A nanobody against Oceanotoga thioredoxin, one mutant at a time

Let us begin with a tyrosine. It sits on a helix of our target, thioredoxin from Oceanotoga, in the company of other aromatic side chains. Facing it is a nanobody, whose loops also reach across neighbouring strands. All structures here are computed rather than measured, and each effect comes from comparing how a model rates the predicted interfaces.

Here is the target: MNLKYFISENCGVCHAMEPKIKKIAEELKINFEVFEISKNKEISGQLLIFTVPVLILFNDNLEIKRWVRNFSMIELKKYLIDYKSYFI

And here is the starting nanobody: QVQLQESGGGLVQAGGSLRLSCAASGTLIRFMDLGWYRQAPGKERELVAGIESSGSTDYADSVKGRFTISRDNAKNTVYLQMNSLKPEDTAVYYCAVLHGGLFGPDYIATYWGQGTQVTVSS

Structure prediction before any mutation:
């Protein structure tokens, strides 16, 4: 399972949230990748990334859920814990 | 691969009820957001009901109070209970996996089912 995080360089919210999401991913041992959309046009287009930030949870190549713009770190962490524990 | 299969459509008189089912395979819907769309003849597909993995629901204004979306995670199935049906509800109904929230400006739909016809006669 992996998290893909889509940002733009001029997005203050993106940069403020990134270290918080990274910390959650590290605590839960989930792979975390950051994609700047102007440098990653193909994947951003294929995933229909129309705004930033966007965080997507994948299981292999299957999109499970995405969070768009502002989302709760507490709710994100609860969701990821529940998801990971269900497949242990 | 993820597959969604709709069932439960049919012909019903105005004021009647139908219950649609959307059975999923190739994934667990427990962690996903799902929705029901409909497409009437000559119109674009529209989202009419959605349900988040959390259980939170939302509806198009045209169906509020008449339609109820629900899920059964053990059966990996989503339902649409349609009450007080009107001729205007005549459409092909599709289920899909939703991303980006319910009815928000950023939602997208994937893994479409084949659809089930609902016909409401006057």
């Amino acid at each position: 399972m992996n998290l893909k995080y889509f940002i733009s360089e001029n997005c203050g919210v993106c940069h403020a949230m990134e270290p918080k999401i990274k910390k959650i991913a590290e605590e839960l041992k989930i792979n975390f990748e950051v994609f700047e959309i102007s440098k990653n046009k193909e994947i951003s287009g294929q995933l229909l990334i129309f705004t930033v930030p966007v965080l997507i949870l994948f299981n292999d190549n299957l999109e499970i859920k995405r969070w768009v713009r502002n989302f709760s770190m507490i709710e994100l962490k609860k969701y990821l814990i529940d998801y990971k524990s269900y497949f242990i | 691969q993820v597959q969604l299969q709709e069932s439960g459509g049919g012909l019903v008189q105005a004021g009647g009820s139908l219950r649609l089912s959307c059975a999923a395979s190739g994934t667990l819907i427990r962690f996903m957001d799902l929705g029901w769309y409909r497409q009437a003849p000559g119109k674009e597909r529209e989202l009419v009901a959605g349900i988040e993995s959390s259980g939170s629901t939302d509806y198009a204004d045209s169906v509020k109070g008449r339609f109820t979306i629900s899920r059964d995670n053990a059966k990996n199935t989503v339902y649409l209970q349609m009450n007080s049906l009107k001729p205007e509800d005549t459409a092909v109904y599709y289920c899909a996996v939703l991303h980006g929230g319910l009815f928000g400006p950023d939602y997208i739909a994937t893994y479409w089912g084949q659809g089930t016809q609902v016909t409401v006669s006057s």

Numbering runs sequentially along each chain, without an antibody scheme. Our tyrosine is the target's Tyr79, and Asp82, Tyr83, Tyr86 and Phe87 complete the helical patch. The strands contribute Leu62 through Arg66 and Val68, and loops add Leu48, Thr51 and Arg69. We compare each mutant with the template, the best design so far.

We start with F31S, in the nanobody's CDR1. Phe31 rests against the target's Tyr79, Asp82, Tyr83, Tyr86 and Phe87, and its backbone hydrogen-bonds to Tyr79. The mutation is predicted to impair binding severely. The model cannot place the nanobody with confidence, probably because a small polar serine leaves the aromatic patch uncovered.

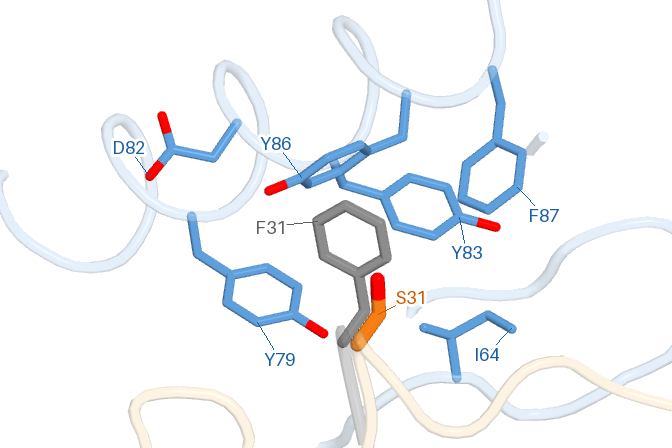
F31S beside the target's Tyr79, Tyr83, Tyr86 and Phe87, with the old side chain gray, the new one orange and target residues blue. Only one of the repeated predictions is pictured each time, with dashes for its possible hydrogen bonds; the discussion ignores those that don't recur across predictions.

F31T replaces the same ring, and its helical contacts, with a branched side chain. The modelled interaction gets far weaker, again without a reliable pose. Threonine's extra methyl group appears to be no substitute for a broad hydrophobic face, so we keep Phe31.

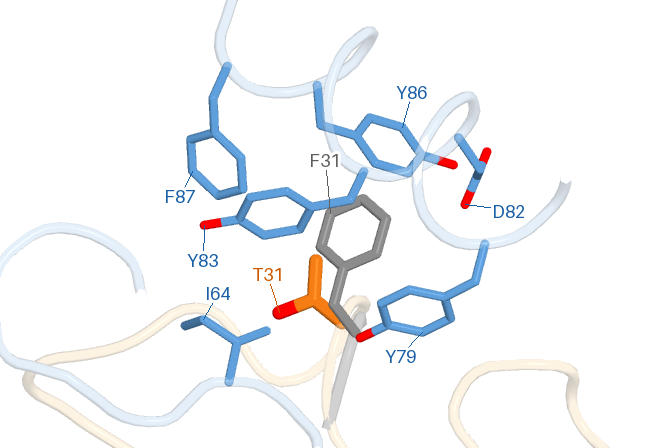
F31T with the target's Tyr79, Asp82, Tyr83, Tyr86 and Phe87.

Over in CDR3, H99L replaces a histidine that hydrogen-bonds to the target's Glu63 and lies against both Glu63 and Arg66. This is predicted to improve binding. Leucine touches both residues without the hydrogen bond, while the nanobody's Met32 loses contact with the target's Leu62. The hydrogen bond seems dispensable, though the contacts do not explain the gain. H99L enters the template.

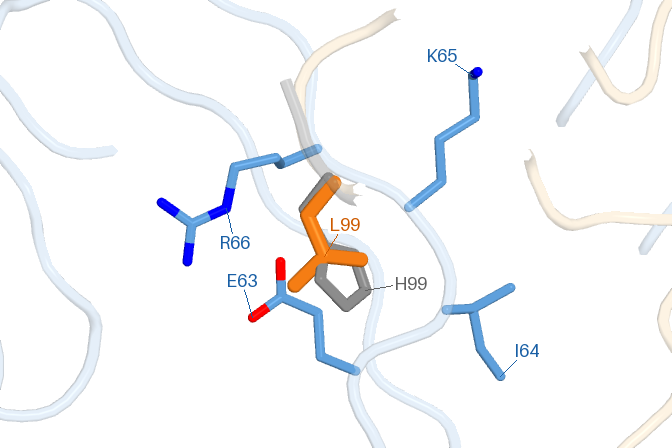
H99L with the target's Glu63, Ile64, Lys65 and Arg66.

D33M+Y111G changes two loops at once. Asp33 in CDR1 forms a salt bridge with the target's Lys65, and Tyr111 in CDR3 leans on its Leu62. The pair is predicted to weaken binding. Neither replacement holds a steady contact, and either the lost charge pair or the lost packing could be responsible.

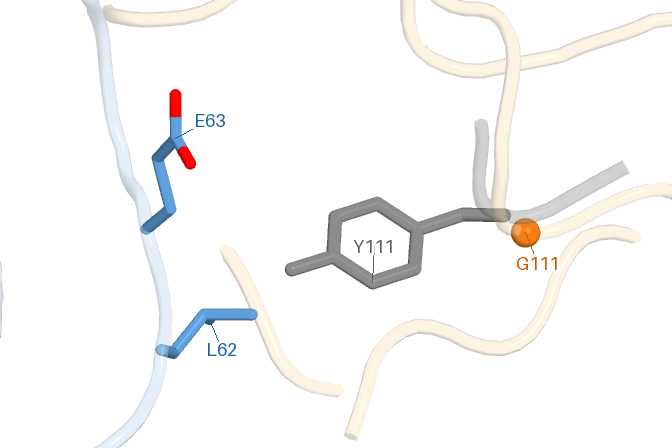
The Y111G mutation with the target's Leu62 and Glu63.

T110S trims a methyl group from a CDR3 threonine that has no lasting contact with the target. Predicted binding stays about the same. Serine makes no contact either, so the methyl seems to have little to do in this template, which stays as it is.

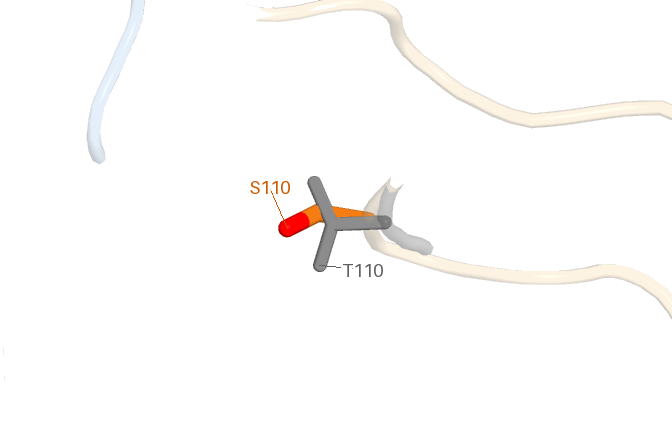
T110S, with no target residue near enough to draw.

With D33Y, we change only the salt-bridge partner of the target's Lys65. The modelled interaction gets much weaker. Tyrosine hydrogen-bonds to the lysine, but a neutral hydroxyl is probably a poor replacement for a carboxylate. Since the earlier double mutant also lost the charge and suffered less, the ring's bulk may add to the cost.

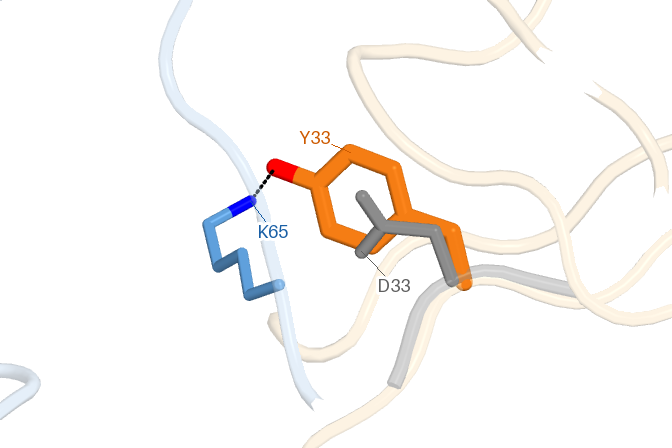
D33Y with the target's Lys65.

Next door in CDR1, L34F enlarges a leucine that makes no steady contact with the target. The modelled interaction is essentially unchanged. Phenylalanine stays out of the interface too, which presumably explains the indifference, and we retain leucine.

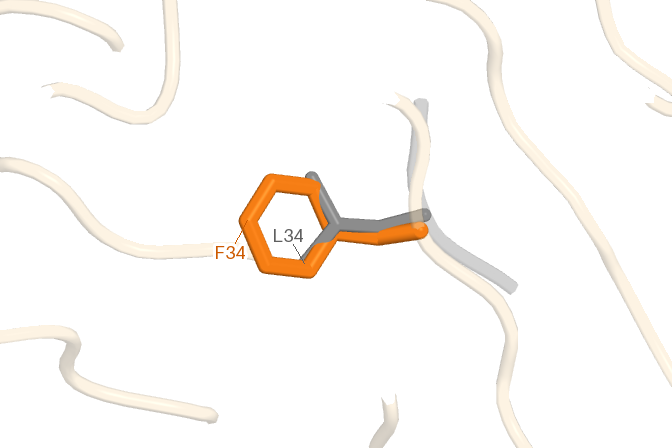
L34F, with no target residue within drawing distance.

L98A shrinks another leucine without a target partner, this one near the start of CDR3. It has little effect on predicted binding. Alanine finds no partner either, suggesting that the interface does not depend on bulk here, and the template stands.

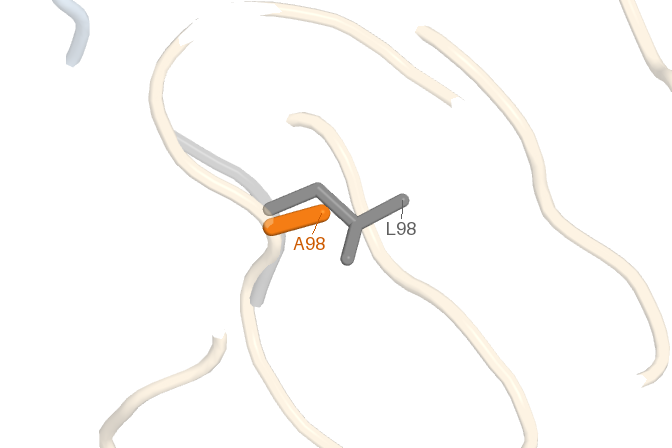
L98A, with no target residue close enough to show.

P105E puts an acid in place of a CDR3 proline that just grazes the target's Arg69. Binding is predicted to stay much as it was. Glutamate makes no stable contact, so we keep proline. An opposite charge nearby does not guarantee a salt bridge, which also needs suitable geometry.

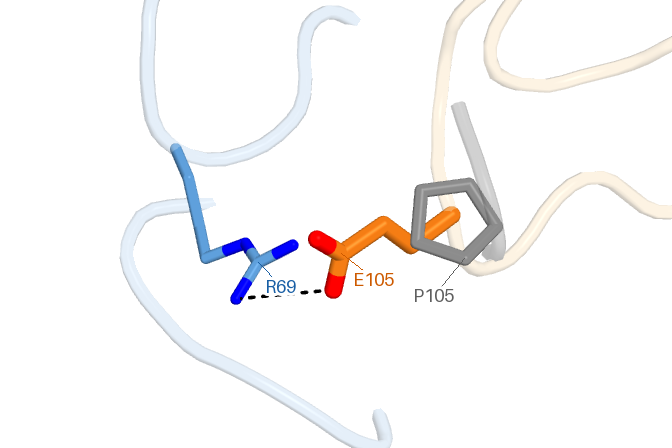
P105E with the target's Arg69.

F31L+D33Y alters both the CDR1 ring lying on the target's Tyr79, Asp82, Tyr83 and Tyr86 and the aspartate paired with its Lys65. Together they are predicted to impair binding drastically, and no dependable pose emerges. D33Y was already very costly alone, so we cannot tell how well leucine would stand in for phenylalanine.

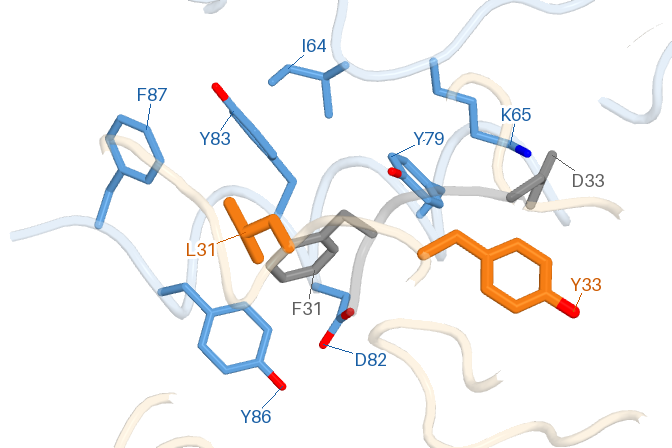
F31L+D33Y with the target's Lys65, Tyr79, Tyr83, Tyr86 and Phe87.

G100R adds a long, positive side chain where a CDR3 glycine lightly brushes the target's Arg66 and Val68. The modelled interaction gets weaker. The new arginine only skims the target's Phe50, Thr51 and Arg66, while the nanobody's Leu99 loses Arg66 and its Asp106 loses Val68. Added bulk may displace the loop, and repulsion from Arg66 could contribute.

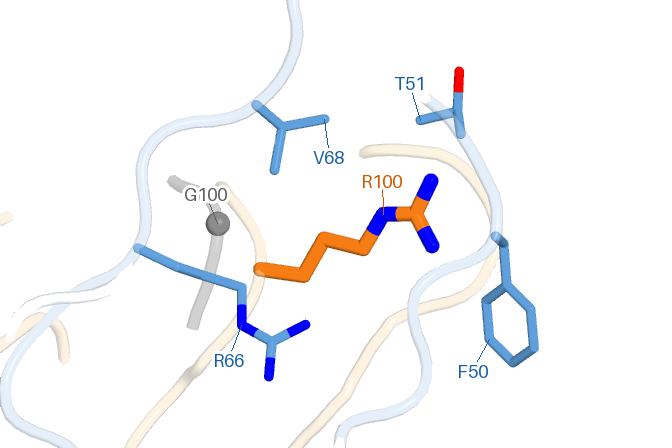
G100R with the target's Phe50, Thr51, Arg66 and Val68.

D33S+Y111G returns to the aspartate that pairs with the target's Lys65 and the tyrosine that covers its Leu62. This mutant is predicted to weaken binding. Both positions lose their contacts. Serine evidently rescues the combination no better than methionine did, though we still cannot divide the cost between the mutations.

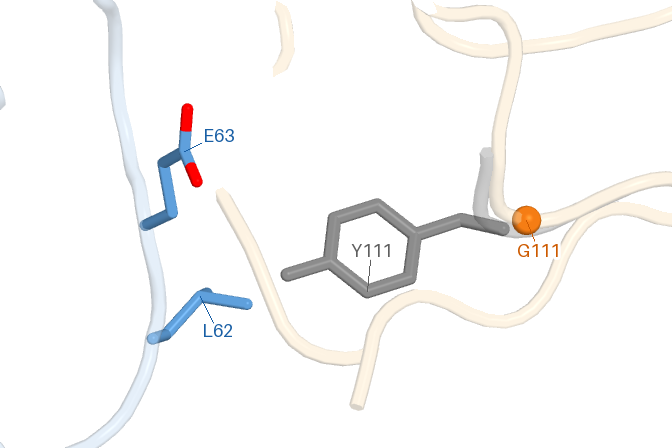
Y111G, from D33S+Y111G, beside the target's Leu62 and Glu63.

F31E+D106E places glutamate in both loops. Phe31 lies on the target's helix, while Asp106 in CDR3 touches the target's Val68 and forms a salt bridge with its Arg69. The modelled interaction gets dramatically weaker, and the pose becomes uncertain. A charge among aromatic rings and near Asp82 is a likely cause, given the earlier Phe31 mutants, but D106E is not tested separately.

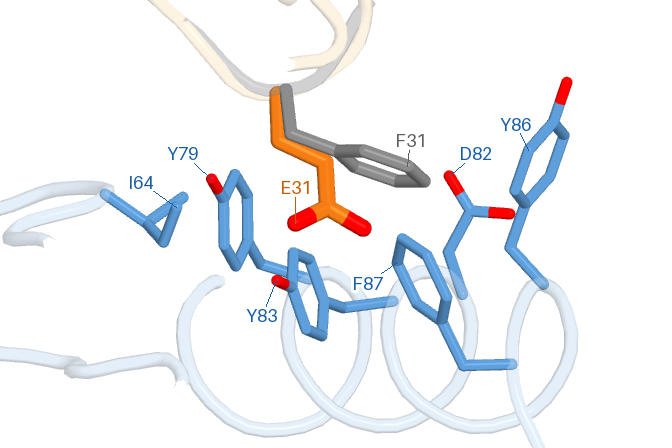
F31E laid onto the earlier design's pose, with the target's Tyr79, Asp82, Tyr83, Tyr86 and Phe87.

G100S+D106L changes the glycine that skirts the target's Arg66 and Val68, along with the aspartate that meets Val68 and Arg69. The combination is predicted to impair binding. Serine keeps the same faint contacts, while leucine makes no steady ones. Leaving Arg69 unattended may be the cost, or the loop may need glycine at position 100.

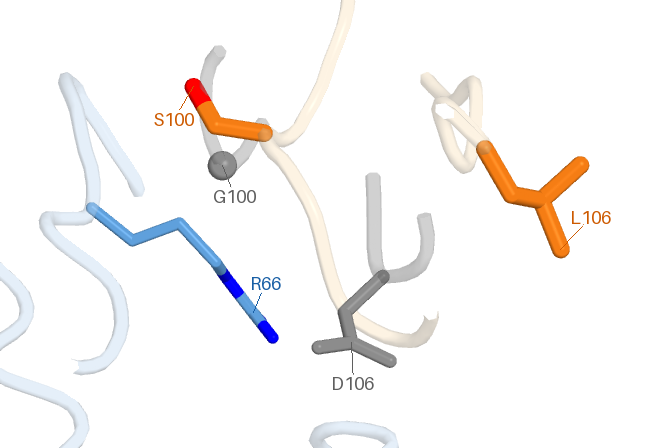
G100S+D106L near the target's Arg66, with the old binder laid onto the new pose.

Back in CDR1, L28M swaps a leucine that sits against the target's Tyr86 and Phe87. The modelled interaction hardly changes. Methionine reaches the same rings, so either greasy side chain seems adequate here, and Leu28 stays.

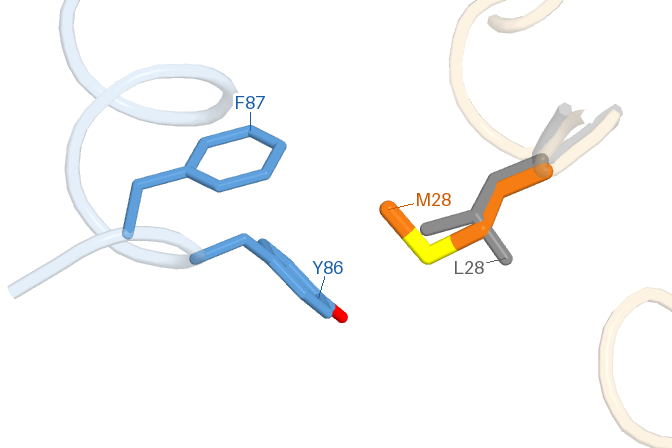
L28M with the target's Tyr86 and Phe87.

L99G removes the CDR3 side chain that lies against the target's Glu63 and Arg66. The mutation is predicted to strengthen binding. Glycine itself scarcely reaches Arg66, but the nanobody's Ile108 now packs against that arginine, and its Thr110 against Glu63. Extra room or backbone freedom may let the loop settle differently. Gly99 joins the template.

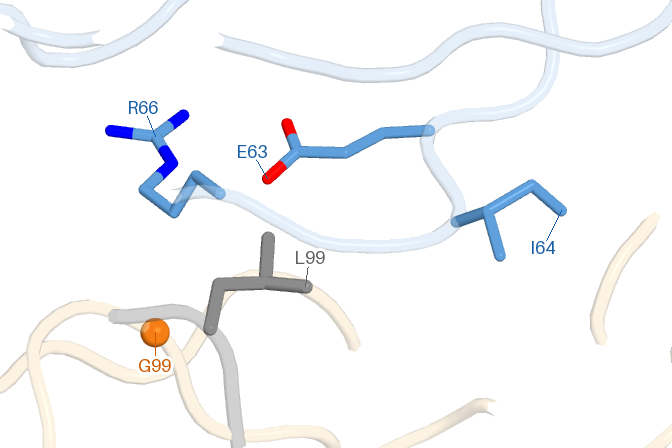
L99G with the target's Glu63, Ile64 and Arg66.

Now we repeat T110S, in a template where Thr110 touches the target's Glu63. The modelled interaction gets weaker. Serine fails to hold that contact, which suggests that the methyl group now provides useful packing. A mutation that is neutral in one background can matter in another.

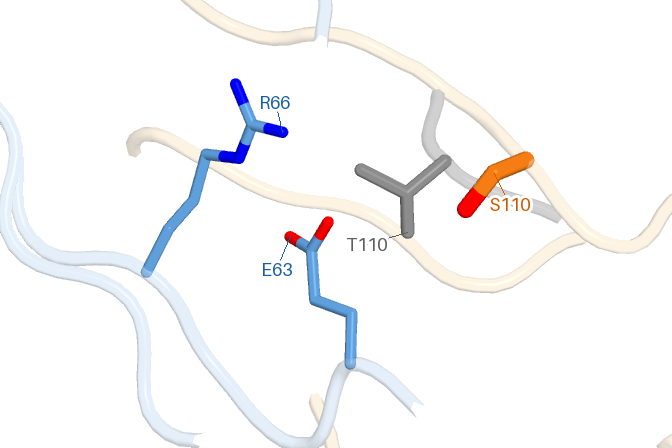
T110S with the target's Glu63 and Arg66.

G99A adds a methyl group to the glycine that only grazes the target's Arg66. It is predicted to weaken binding sharply. Alanine packs against Arg66, but the nanobody's Ile108 loses that residue and its Thr110 loses Glu63. The leucine template lacked those contacts too, so the arrangement may require glycine itself. Size alone does not explain why alanine is so costly.

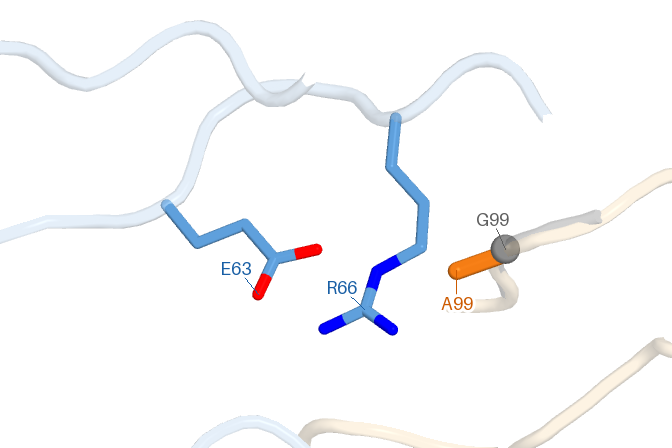
G99A with the target's Glu63 and Arg66.

D106Y+Y107A changes adjacent CDR3 residues. Asp106 now touches the target's Thr51 and Val68 as well as pairing with Arg69, whereas Tyr107 has no steady partner. This mutant is predicted to improve binding, and it becomes the template. Tyr106 packs against Thr51, Val68 and Arg69, and Ala107 makes no lasting contact. A broad ring may make up for the salt bridge by lying along the arginine, which leucine did not do in its double mutant. Still, Y107A could help by reshaping the loop, so the credit belongs to the pair.

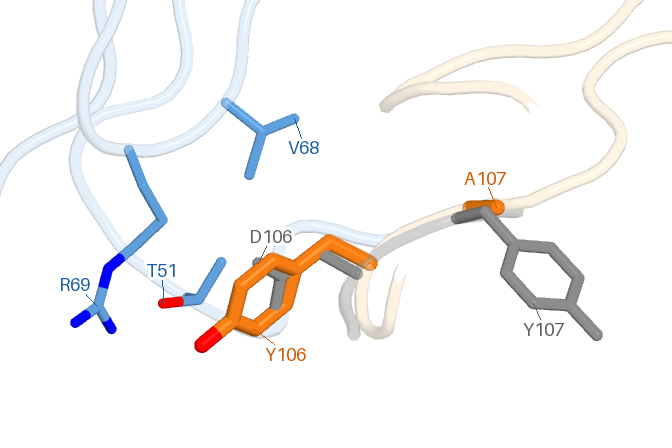
D106Y+Y107A with the target's Thr51, Val68 and Arg69.

That gives us the best design overall, H99G+D106Y+Y107A relative to the start. It has a confidently modelled interface and is predicted to bind far better than the original.

Its sequence is: QVQLQESGGGLVQAGGSLRLSCAASGTLIRFMDLGWYRQAPGKERELVAGIESSGSTDYADSVKGRFTISRDNAKNTVYLQMNSLKPEDTAVYYCAVLGGGLFGPYAIATYWGQGTQVTVSS

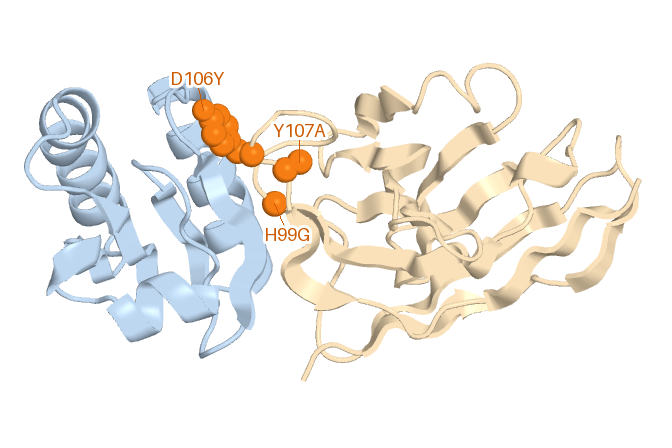
The final complex, with the target pale blue, the nanobody pale orange and side chains that differ from the start as orange spheres.

So what does this thioredoxin want? On the helix around Tyr79, the predictions favor phenylalanine at nanobody position 31, with leucine or methionine at 28 against Tyr86 and Phe87. Along the strands, they favor Asp33 opposite Lys65. Tyr111 is worth keeping as well, since it covers Leu62 and finally hydrogen-bonds to the backbone of Glu63, although it was never changed alone. The nanobody's Val2, Arg30 and Met32 also touch the target, but remain untested.

In CDR3, the predictions favor glycine at 99, which appears to let Ile108 reach the target's Arg66 and Thr110 reach its Glu63. They also favor keeping Gly100, and pairing Tyr106 with Ala107 so that a ring covers the target's Thr51, Val68 and Arg69. They argue against small polar side chains and probably acids at 31, tyrosine at 33, alanine at 99, arginine at 100, and serine at 110 once Gly99 is in place.